A nanobody against acyl carrier protein, built up edit by edit

The target is a bacterial acyl carrier protein, and the sequence used may be one domain of it: MSDSFENEMRDLVSDITEVPADKLIPEADFIDDLDVDSLKAIEIVAAVEKKYRVVIPEEDIPKLRNLAEITSYVNKLRQN

The binder is a nanobody of 122 residues, numbered straight along the chain, and it began as: QVQLQESGGGLVQAGGSLRLSCAASGTISAILSMGWYRQAPGKERELVAGITYSGSTDYADSVKGRFTISRDNAKNTVYLQMNSLKPEDTAVYYCAVKILNWGGPDPFNDYWGQGTQVTVSS

A model of the two together, with the target as the first chain:
């Protein structure tokens, strides 16, 4: 119950990156640990913007390096 | 290196239309946003239109309703459809792209085309 939004985000990221969901540990670095490239990063951002009807400023994109960070960021955008 | 090739400029009568194209090539990791700027003699360069990877657009007030920006992500190409052209639209039009280099010390690289002349006669 408390992690259902994180699980939604994990599934979205897993689908786009083709990284298995069980390897998407909240603190695993998308680049250093999981080999997600810049194109996949842009695709995640676009999918998140569409699914959650939010806008992610371009300057914040490089800061979103793991599942926990993107989950927290998007949750804050939705609560505002 | 990234190379931008603009095309589609030229001379056109007022009320006419032109379509600009800009294809990006070379060592491209990911194009975050693309856009068109213009500069008329004696004036500062101004944004005409921008478009993000997801398709969100931004237009200068002076071109809203007349110009349409679009992009083809598979071809790394951005287009500007310019309708109802006015003599005031006469300028050199520059293509610009912002490249994301995620994980690097400088996560963004900006590239500019050499420009294409658009001349609108009255």
């Amino acid at each position: 119950m408390s992690d259902s939004f994180e699980n939604e985000m994990r599934d979205l990221v897993s689908d786009i990156t083709e990284v298995p969901a069980d390897k998407l540990i909240p603190e695993a670095d998308f680049i250093d640990d999981l080999d997600v490239d810049s194109l996949k990063a842009i695709e995640i951002v676009a999918a998140v913007e569409k699914k959650y009807r939010v806008v992610i400023p371009e300057e914040d994109i490089p800061k979103l390096r793991n599942l926990a960070e993107i989950t927290s960021y998007v949750n804050k955008l939705r609560q505002n | 290196q990234v190379q931008l090739q603009e095309s589609g400029g030229g001379l056109v009568q007022a009320g006419g239309s032109l379509r600009l194209s800009c294809a990006a090539s070379g060592t491209i990791s990911a194009i975050l946003s693309m856009g068109w700027y213009r500069q008329a003699p004696g004036k500062e360069r101004e944004l005409v239109a921008g478009i993000t990877y997801s398709g969100s657009t931004d237009y200068a007030d002076s071109v809203k309703g007349r110009f349409t920006i679009s992009r083809d992500n598979a071809k790394n190409t951005v287009y500007l459809q310019m309708n109802s052209l006015k003599p005031e639209d006469t300028a050199v039009y520059y293509c610009a792209v912002k490249i994301l280099n995620w994980g690097g010390p400088d996560p963004f690289n900006d590239y500019w085309g050499q420009g294409t002349q658009v001349t609108v006669s009255s």

Acyl carrier protein is a small helical protein that carries growing fatty acid chains on an arm attached to a conserved serine, here S38. The starting nanobody was modelled against the surface around that serine. This surface mixes two kinds of chemistry. Target residues F30, I31, V36, L39, A41, I42, A46, I61 and P62 offer greasy contact, while E43, E49, E58 and E59 carry negative charge.

The nanobody met this surface with all three of its loops. From CDR1, A30 and L32 lay against the helices and S33 formed a hydrogen bond with E58. From CDR2, Y53 and S54 reached the helix that carries A46 and E49. From CDR3, L100, W102, P107 and F108 covered the ground between S38 and P62. Structures and binding changes alike were computed by prediction and never tested in the lab. Each step below was compared with the current lead, meaning the best design up to that point.

The first step made a single edit in CDR3, W102V. W102 had the widest reach of any binder residue: it lay against F30, I31, V36, S38, A41, P62 and R65 of the target, its backbone hydrogen-bonded to S38, and its side chain hydrogen-bonded to the backbone of P62. Given W102V, the variant was expected to fall far short of the current lead in binding the target, so the starting design remained the lead. V102 kept no lasting contact, and the nanobody was modelled in a different pose. Valine is probably too small to replace the broad aromatic surface of tryptophan.

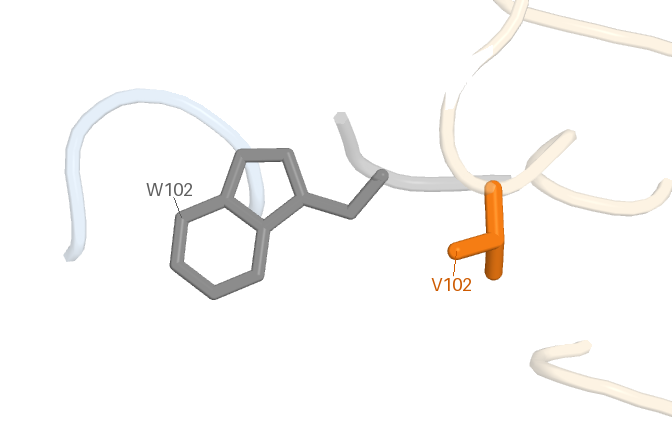
W102V, with the old side chain in gray and the new one in orange, the old binder being laid onto the new pose; target residues would be blue, but none is close enough to be drawn. The close-ups each come from a single predicted structure, whose polar contacts are dashed; the text counts only contacts that most of the models share.

The next step edited another CDR3 residue, K98N. K98 had only grazed the target at E58. When K98N was introduced, the complex with the target was predicted to be weaker, and the edit was dropped. This happened even though N98 formed a hydrogen bond with E58 and F108 moved into contact with the same glutamate. One plausible reason is charge: lysine is positive and suits an acidic neighborhood, whereas asparagine is neutral.

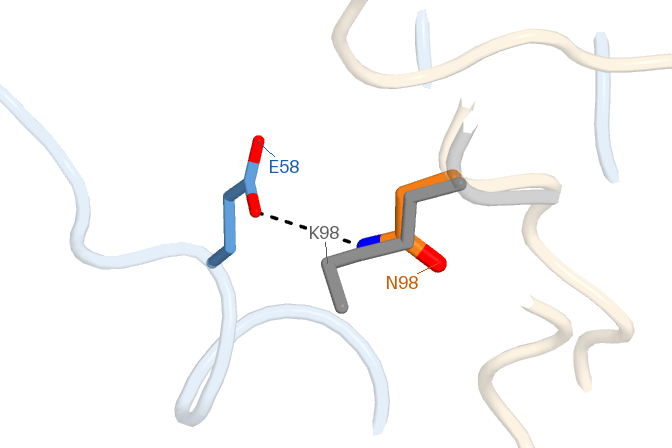
K98N beside target residue E58.

The third step made three edits together: S29R in CDR1, and T52R and S56Y in CDR2. None of the old residues did much. S29 brushed L39, T52 brushed E58, and S56 had no lasting contact. With S29R, T52R and S56Y together, binding was predicted to improve over the current lead, and all three edits were carried forward. R29 formed a salt bridge with D37. R52 formed salt bridges with E49 and E58, lay against V55, and hydrogen-bonded through its side chain to the backbone of I56. Y56 touched E49 and V55 and hydrogen-bonded to the backbone of E49. Two new positive charges facing target acids probably helped, but this step alone cannot divide the credit among the three edits.

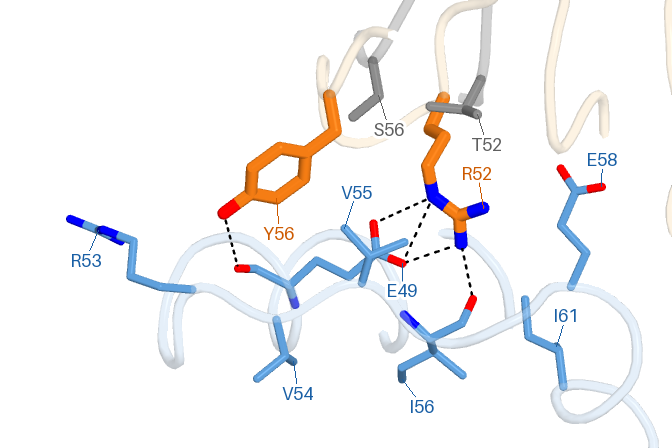
T52R and S56Y, with target residues E49, R53, V54, V55, I56, E58 and I61.

The fourth step fell at the far end of CDR3, with F108H. In the current lead, F108 lay against E58, E59 and P62. Given F108H, the variant was expected to fall short of the current lead in binding the target, and F108 was kept. H108 still touched E59 and P62, and its side chain gained a hydrogen bond to the backbone of E58. The likely cost was greasy surface, since histidine is more polar than phenylalanine.

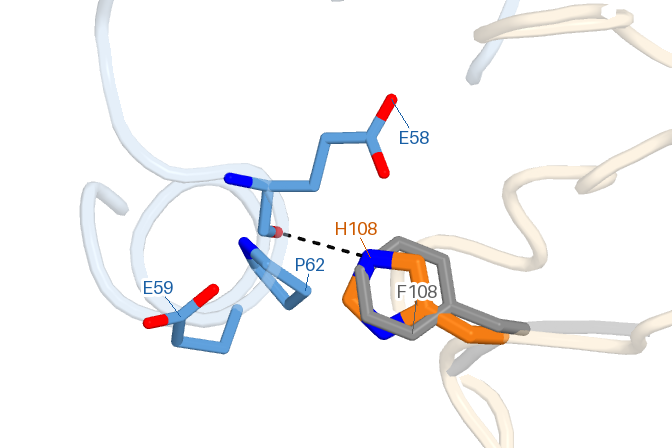
F108H, with target residues E58, E59 and P62.

The following step combined L32I, S33A and L100P. L32 lay against I42, E58 and I61; S33 hydrogen-bonded to E58; L100 touched S38, I42 and I61 and made a backbone hydrogen bond to S38. When L32I, S33A and L100P were introduced, the complex with the target was predicted to be far weaker, and none was kept. I32 held on to I42 and I61 but lost E58, A33 made only slight contact with E58, and P100 kept only I42. W102 also lost F30, V36 and its backbone hydrogen bond to S38. Proline is rigid and may have disturbed the loop, but the three edits came together and the blame cannot be assigned.

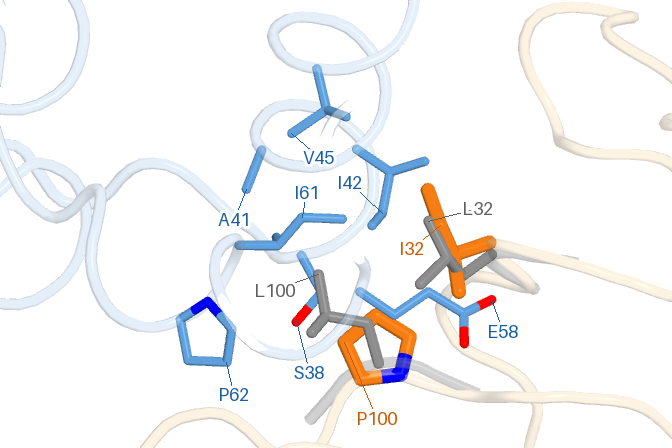
L32I and L100P, with target residues S38, A41, I42, V45, E58, I61 and P62.

Position 108 was edited again with F108S, which replaced the same phenylalanine and its contacts with E58, E59 and P62. For F108S, binding was predicted to deteriorate against the current lead, so F108 stayed. S108 had no lasting contact with the target, although L100 picked up P62. Serine is small and polar, and it probably leaves the greasy surface of P62 poorly covered.

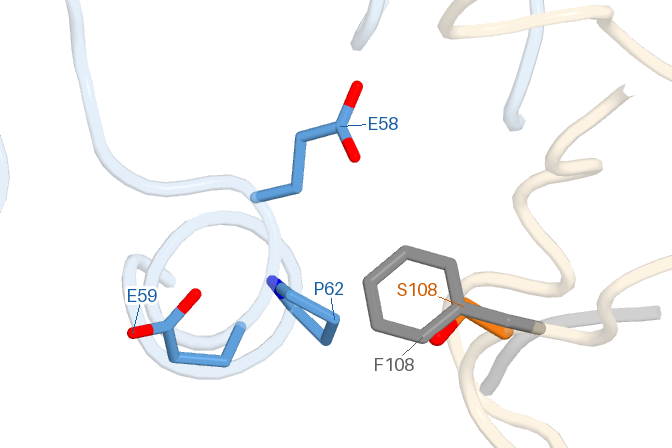
F108S, with target residues E58, E59 and P62.

A third replacement at this position was F108K, again in place of a phenylalanine touching E58, E59 and P62. Given F108K, the variant was expected to fall far short of the current lead in binding the target, and it was set aside. A positive lysine beside two glutamates might sound favorable, yet K108 settled into no lasting contact, and L100 lost its backbone hydrogen bond to S38. It seems that the charge did not make up for the lost aromatic surface.

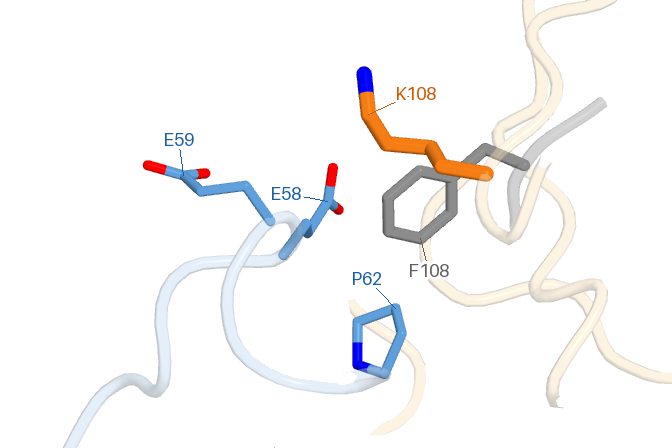
F108K, with target residues E58, E59 and P62.

The next step returned to the tryptophan, this time with W102G. W102 still had its wide set of contacts from F30 to R65, along with its hydrogen bonds to S38 and to the backbone of P62. When W102G was introduced, the complex with the target was predicted to be weaker, and the current lead was unchanged. G102 did little more than graze S38. K98 gained a salt bridge with E58, but R52 lost its own bridge to that residue, and L32 lost I42. Glycine has no side chain to fill the space, which probably explains the drop. The contacts do not show why the loss was smaller than with valine.

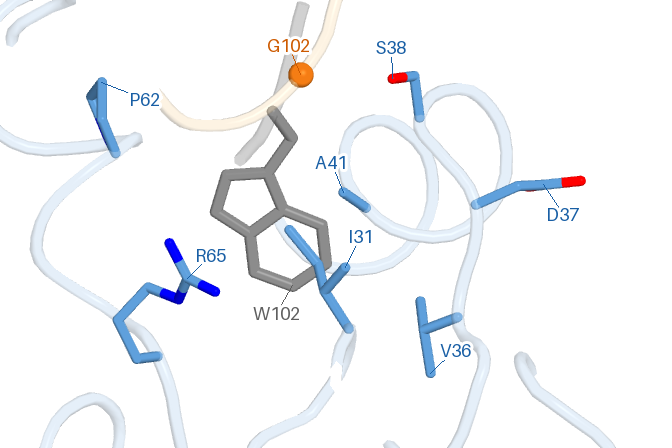
W102G, with target residues I31, V36, D37, S38, A41, P62 and R65.

Three larger aromatic residues were then brought in together: L32W, Y56W and P107Y. L32 touched I42, E58 and I61; Y56 touched E49 and V55 and hydrogen-bonded to the backbone of E49; P107 rested on P62. With L32W, Y56W and P107Y together, binding was predicted to deteriorate against the current lead, and none was carried forward. W32 added V45 and a hydrogen bond to E58, and Y107 still met P62, but W56 kept only V55. Around them, S33 lost its hydrogen bond to E58, and R52 lost V55 and its salt bridge with E58. The added bulk may have crowded out these polar contacts, though no single edit can be held responsible.

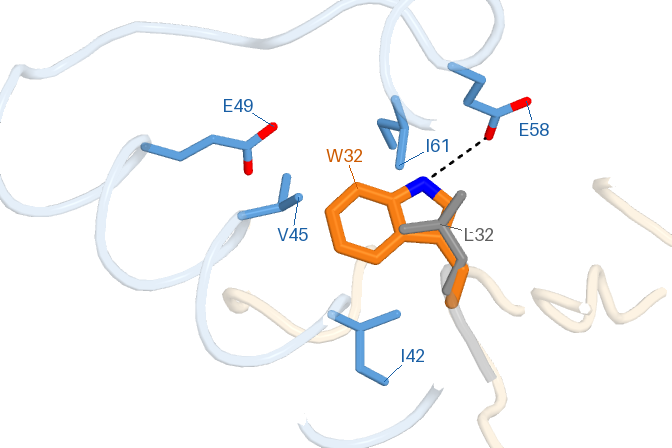
L32W, with target residues I42, V45, E49, E58 and I61.

A smaller change in CDR1 came next, S33T. S33 contributed one hydrogen bond, to E58. Given S33T, the variant was expected to roughly equal the current lead in binding the target, so S33 was retained. T33 only skimmed E58, and R52 lost both V55 and its salt bridge with E58, while F108 lost E59. The contacts do not explain why so many losses cost so little, but they suggest that the S33 hydrogen bond is not essential.

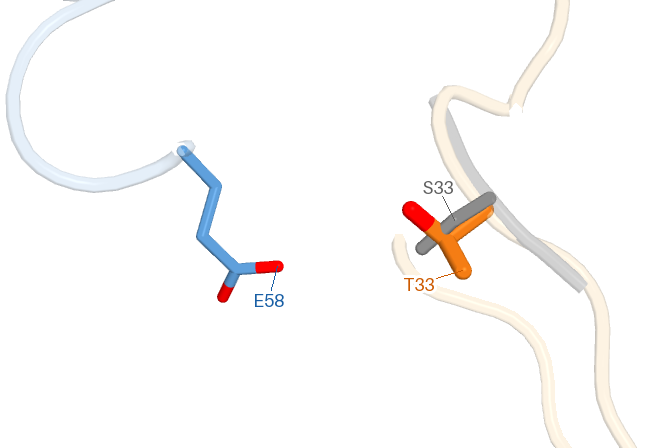
S33T beside target residue E58.

The following step joined edits from all three loops: A30K, S54T and K98I. A30 lay against S38 and I42; S54 touched A46, E49 and K50 and hydrogen-bonded to E49; K98 now rested against E58. When A30K, S54T and K98I were introduced, the complex with the target was predicted to be far weaker, and all three were discarded. The model could not place this variant with confidence, so there are no new contacts to interpret. K98I removes a positive charge near E58, which may have hurt, but the share of each edit is unknown.

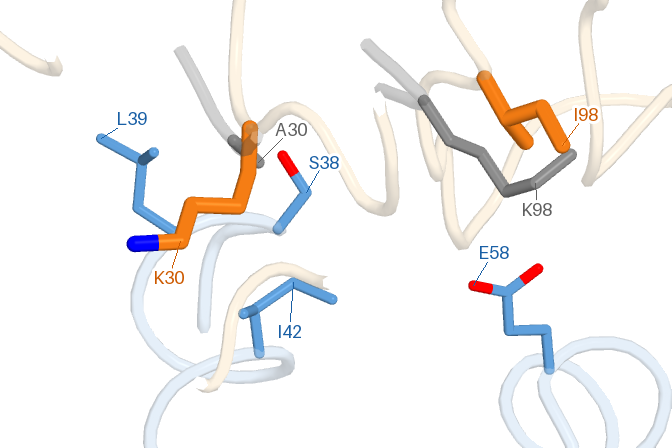
A30K and K98I, with target residues S38, L39, I42 and E58.

A single CDR2 edit followed, Y53A. Y53 lay against I42, E43 and A46. For Y53A, binding was predicted to improve over the current lead, and the edit was carried forward. A53 only lightly touched I42 and A46, so the predicted gain came despite lost contact. Perhaps the large tyrosine fitted this spot poorly and the small alanine relieved it, but the contacts do not show this directly.

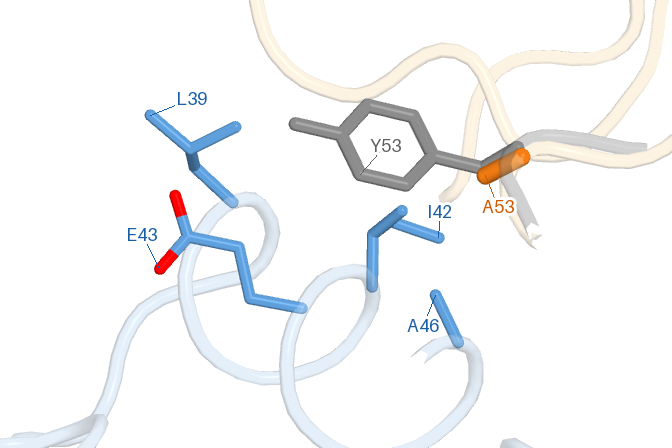
Y53A, with target residues L39, I42, E43 and A46.

One of the earlier arginines was then edited alone, with R52Q. R52 formed salt bridges with E49 and E58, touched V55, and hydrogen-bonded to the backbone of I56. Given R52Q, the variant was expected to fall short of the current lead in binding the target, and R52 was kept. Q52 made no lasting contact at all. Glutamine is polar but uncharged, so it cannot form salt bridges with the two glutamates, and that is the likely reason.

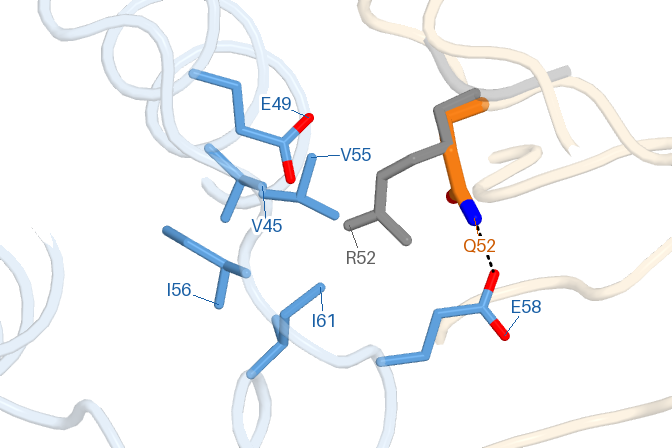
R52Q, with target residues V45, E49, V55, I56, E58 and I61.

The next step combined L32M, K98R and L100S. L32 touched I42, E58 and I61; K98 rested against E58; L100 touched S38, I42 and I61 and made its backbone hydrogen bond to S38. When L32M, K98R and L100S were introduced, the complex with the target was predicted to be weaker, and the current lead stood. M32 reproduced the contacts of leucine, and R98 formed a salt bridge with E58. S100, however, kept only I42, and W102 lost V36. Replacing a greasy leucine with a small polar serine is the most suspect change, but the trio does not prove it.

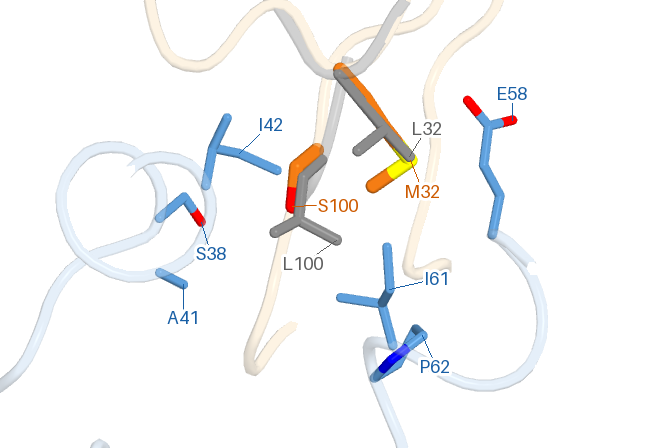
L32M and L100S, with target residues S38, A41, I42, E58, I61 and P62.

A subtle edit came next, Y56F, which removes only a hydroxyl group. In the current lead, Y56 lay against E49 and V55. For Y56F, binding was predicted to hold about steady against the current lead, so Y56 was left in place. F56 touched E49 and V55 and also R53. The aromatic ring appears to do most of the work here, with the hydroxyl adding little.

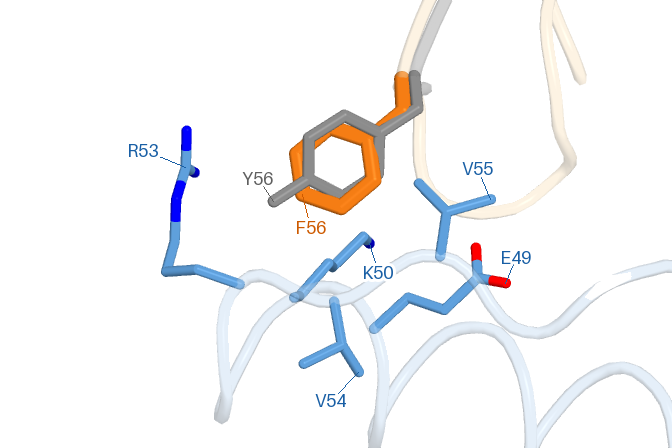
Y56F, with target residues E49, K50, R53, V54 and V55.

The neighboring stretch of CDR2 was edited with S54P. S54 touched A46 and E49 and hydrogen-bonded to E49. Given S54P, the variant was expected to fall short of the current lead in binding the target, and S54 was kept. P54 had no lasting contact, and R52 lost V55 and its salt bridge with E58. A proline side chain cannot form the hydrogen bond that serine made, which probably accounts for part of the loss.

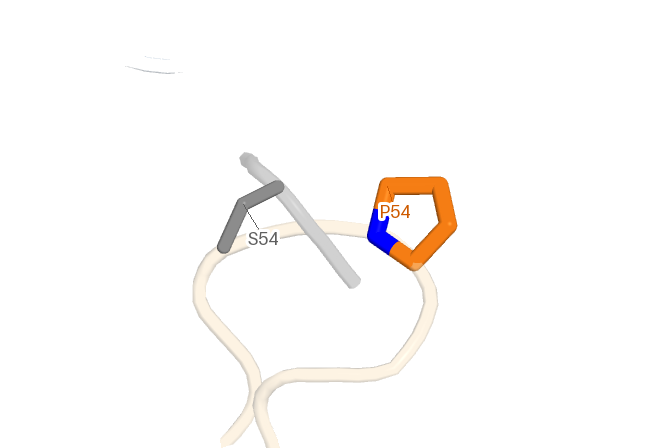
S54P, with the old binder laid onto the new pose; no target residue is close enough to be drawn.

Position 32 was then edited by itself, with L32V. L32 touched I42, E58 and I61. When L32V was introduced, the complex with the target was predicted to be tighter, and the edit was carried forward. V32 kept I42 and E58 but gave up I61, while R29 gained contact with L39. The smaller side chain may simply fit better, though the contacts give only a weak explanation.

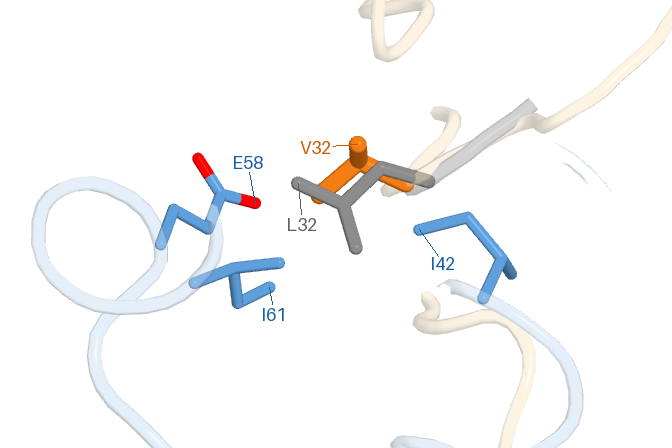
L32V, with target residues I42, E58 and I61.

The best design of the series therefore carries S29R, L32V, T52R, Y53A and S56Y, and its binding is predicted to be far better than that of the starting nanobody: QVQLQESGGGLVQAGGSLRLSCAASGTIRAIVSMGWYRQAPGKERELVAGIRASGYTDYADSVKGRFTISRDNAKNTVYLQMNSLKPEDTAVYYCAVKILNWGGPDPFNDYWGQGTQVTVSS

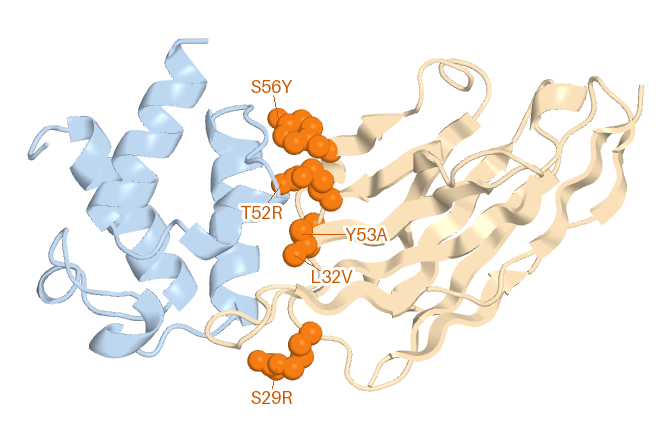
The whole complex of the final design, with the target in pale blue, the binder in pale orange, and the side chains that differ from the start as orange spheres.

Taken together, the predictions favor a binder that presents a greasy, aromatic CDR3 and a positively charged CDR2. W102 is the anchor: it spans the target from F30 to R65, and neither valine nor glycine could stand in for it in the model. F108 needs to stay a large aromatic residue against P62, E58 and E59, since histidine, serine and lysine were all predicted to be worse. L100 probably needs to stay greasy too, but its replacements were tried only alongside other edits.

Positive charge is predicted to pay where it actually reaches the target's acids. R52 does so at E49 and E58, and losing its charge was predicted to weaken binding. K98 also appears to prefer a positive charge near E58, with asparagine the only replacement tried alone. R29 pairs with D37 in the model, but its own contribution was never separated out. The poor prediction for lysine at position 108 shows the limit of this rule: a charge near an acid is no substitute for a good aromatic contact.

In the rest of CDR2, the predictions at position 56 favor an aromatic ring, with tyrosine and phenylalanine about equal. Position 54 favors serine over proline, and position 53 favors a small alanine over tyrosine. In CDR1, position 32 favors a compact greasy valine over leucine, while position 33 tolerates threonine. What to avoid, then, is shrinking W102, making F108 polar or charged, removing the charge from R52, and assuming that a larger side chain or an extra contact will always raise the predicted affinity.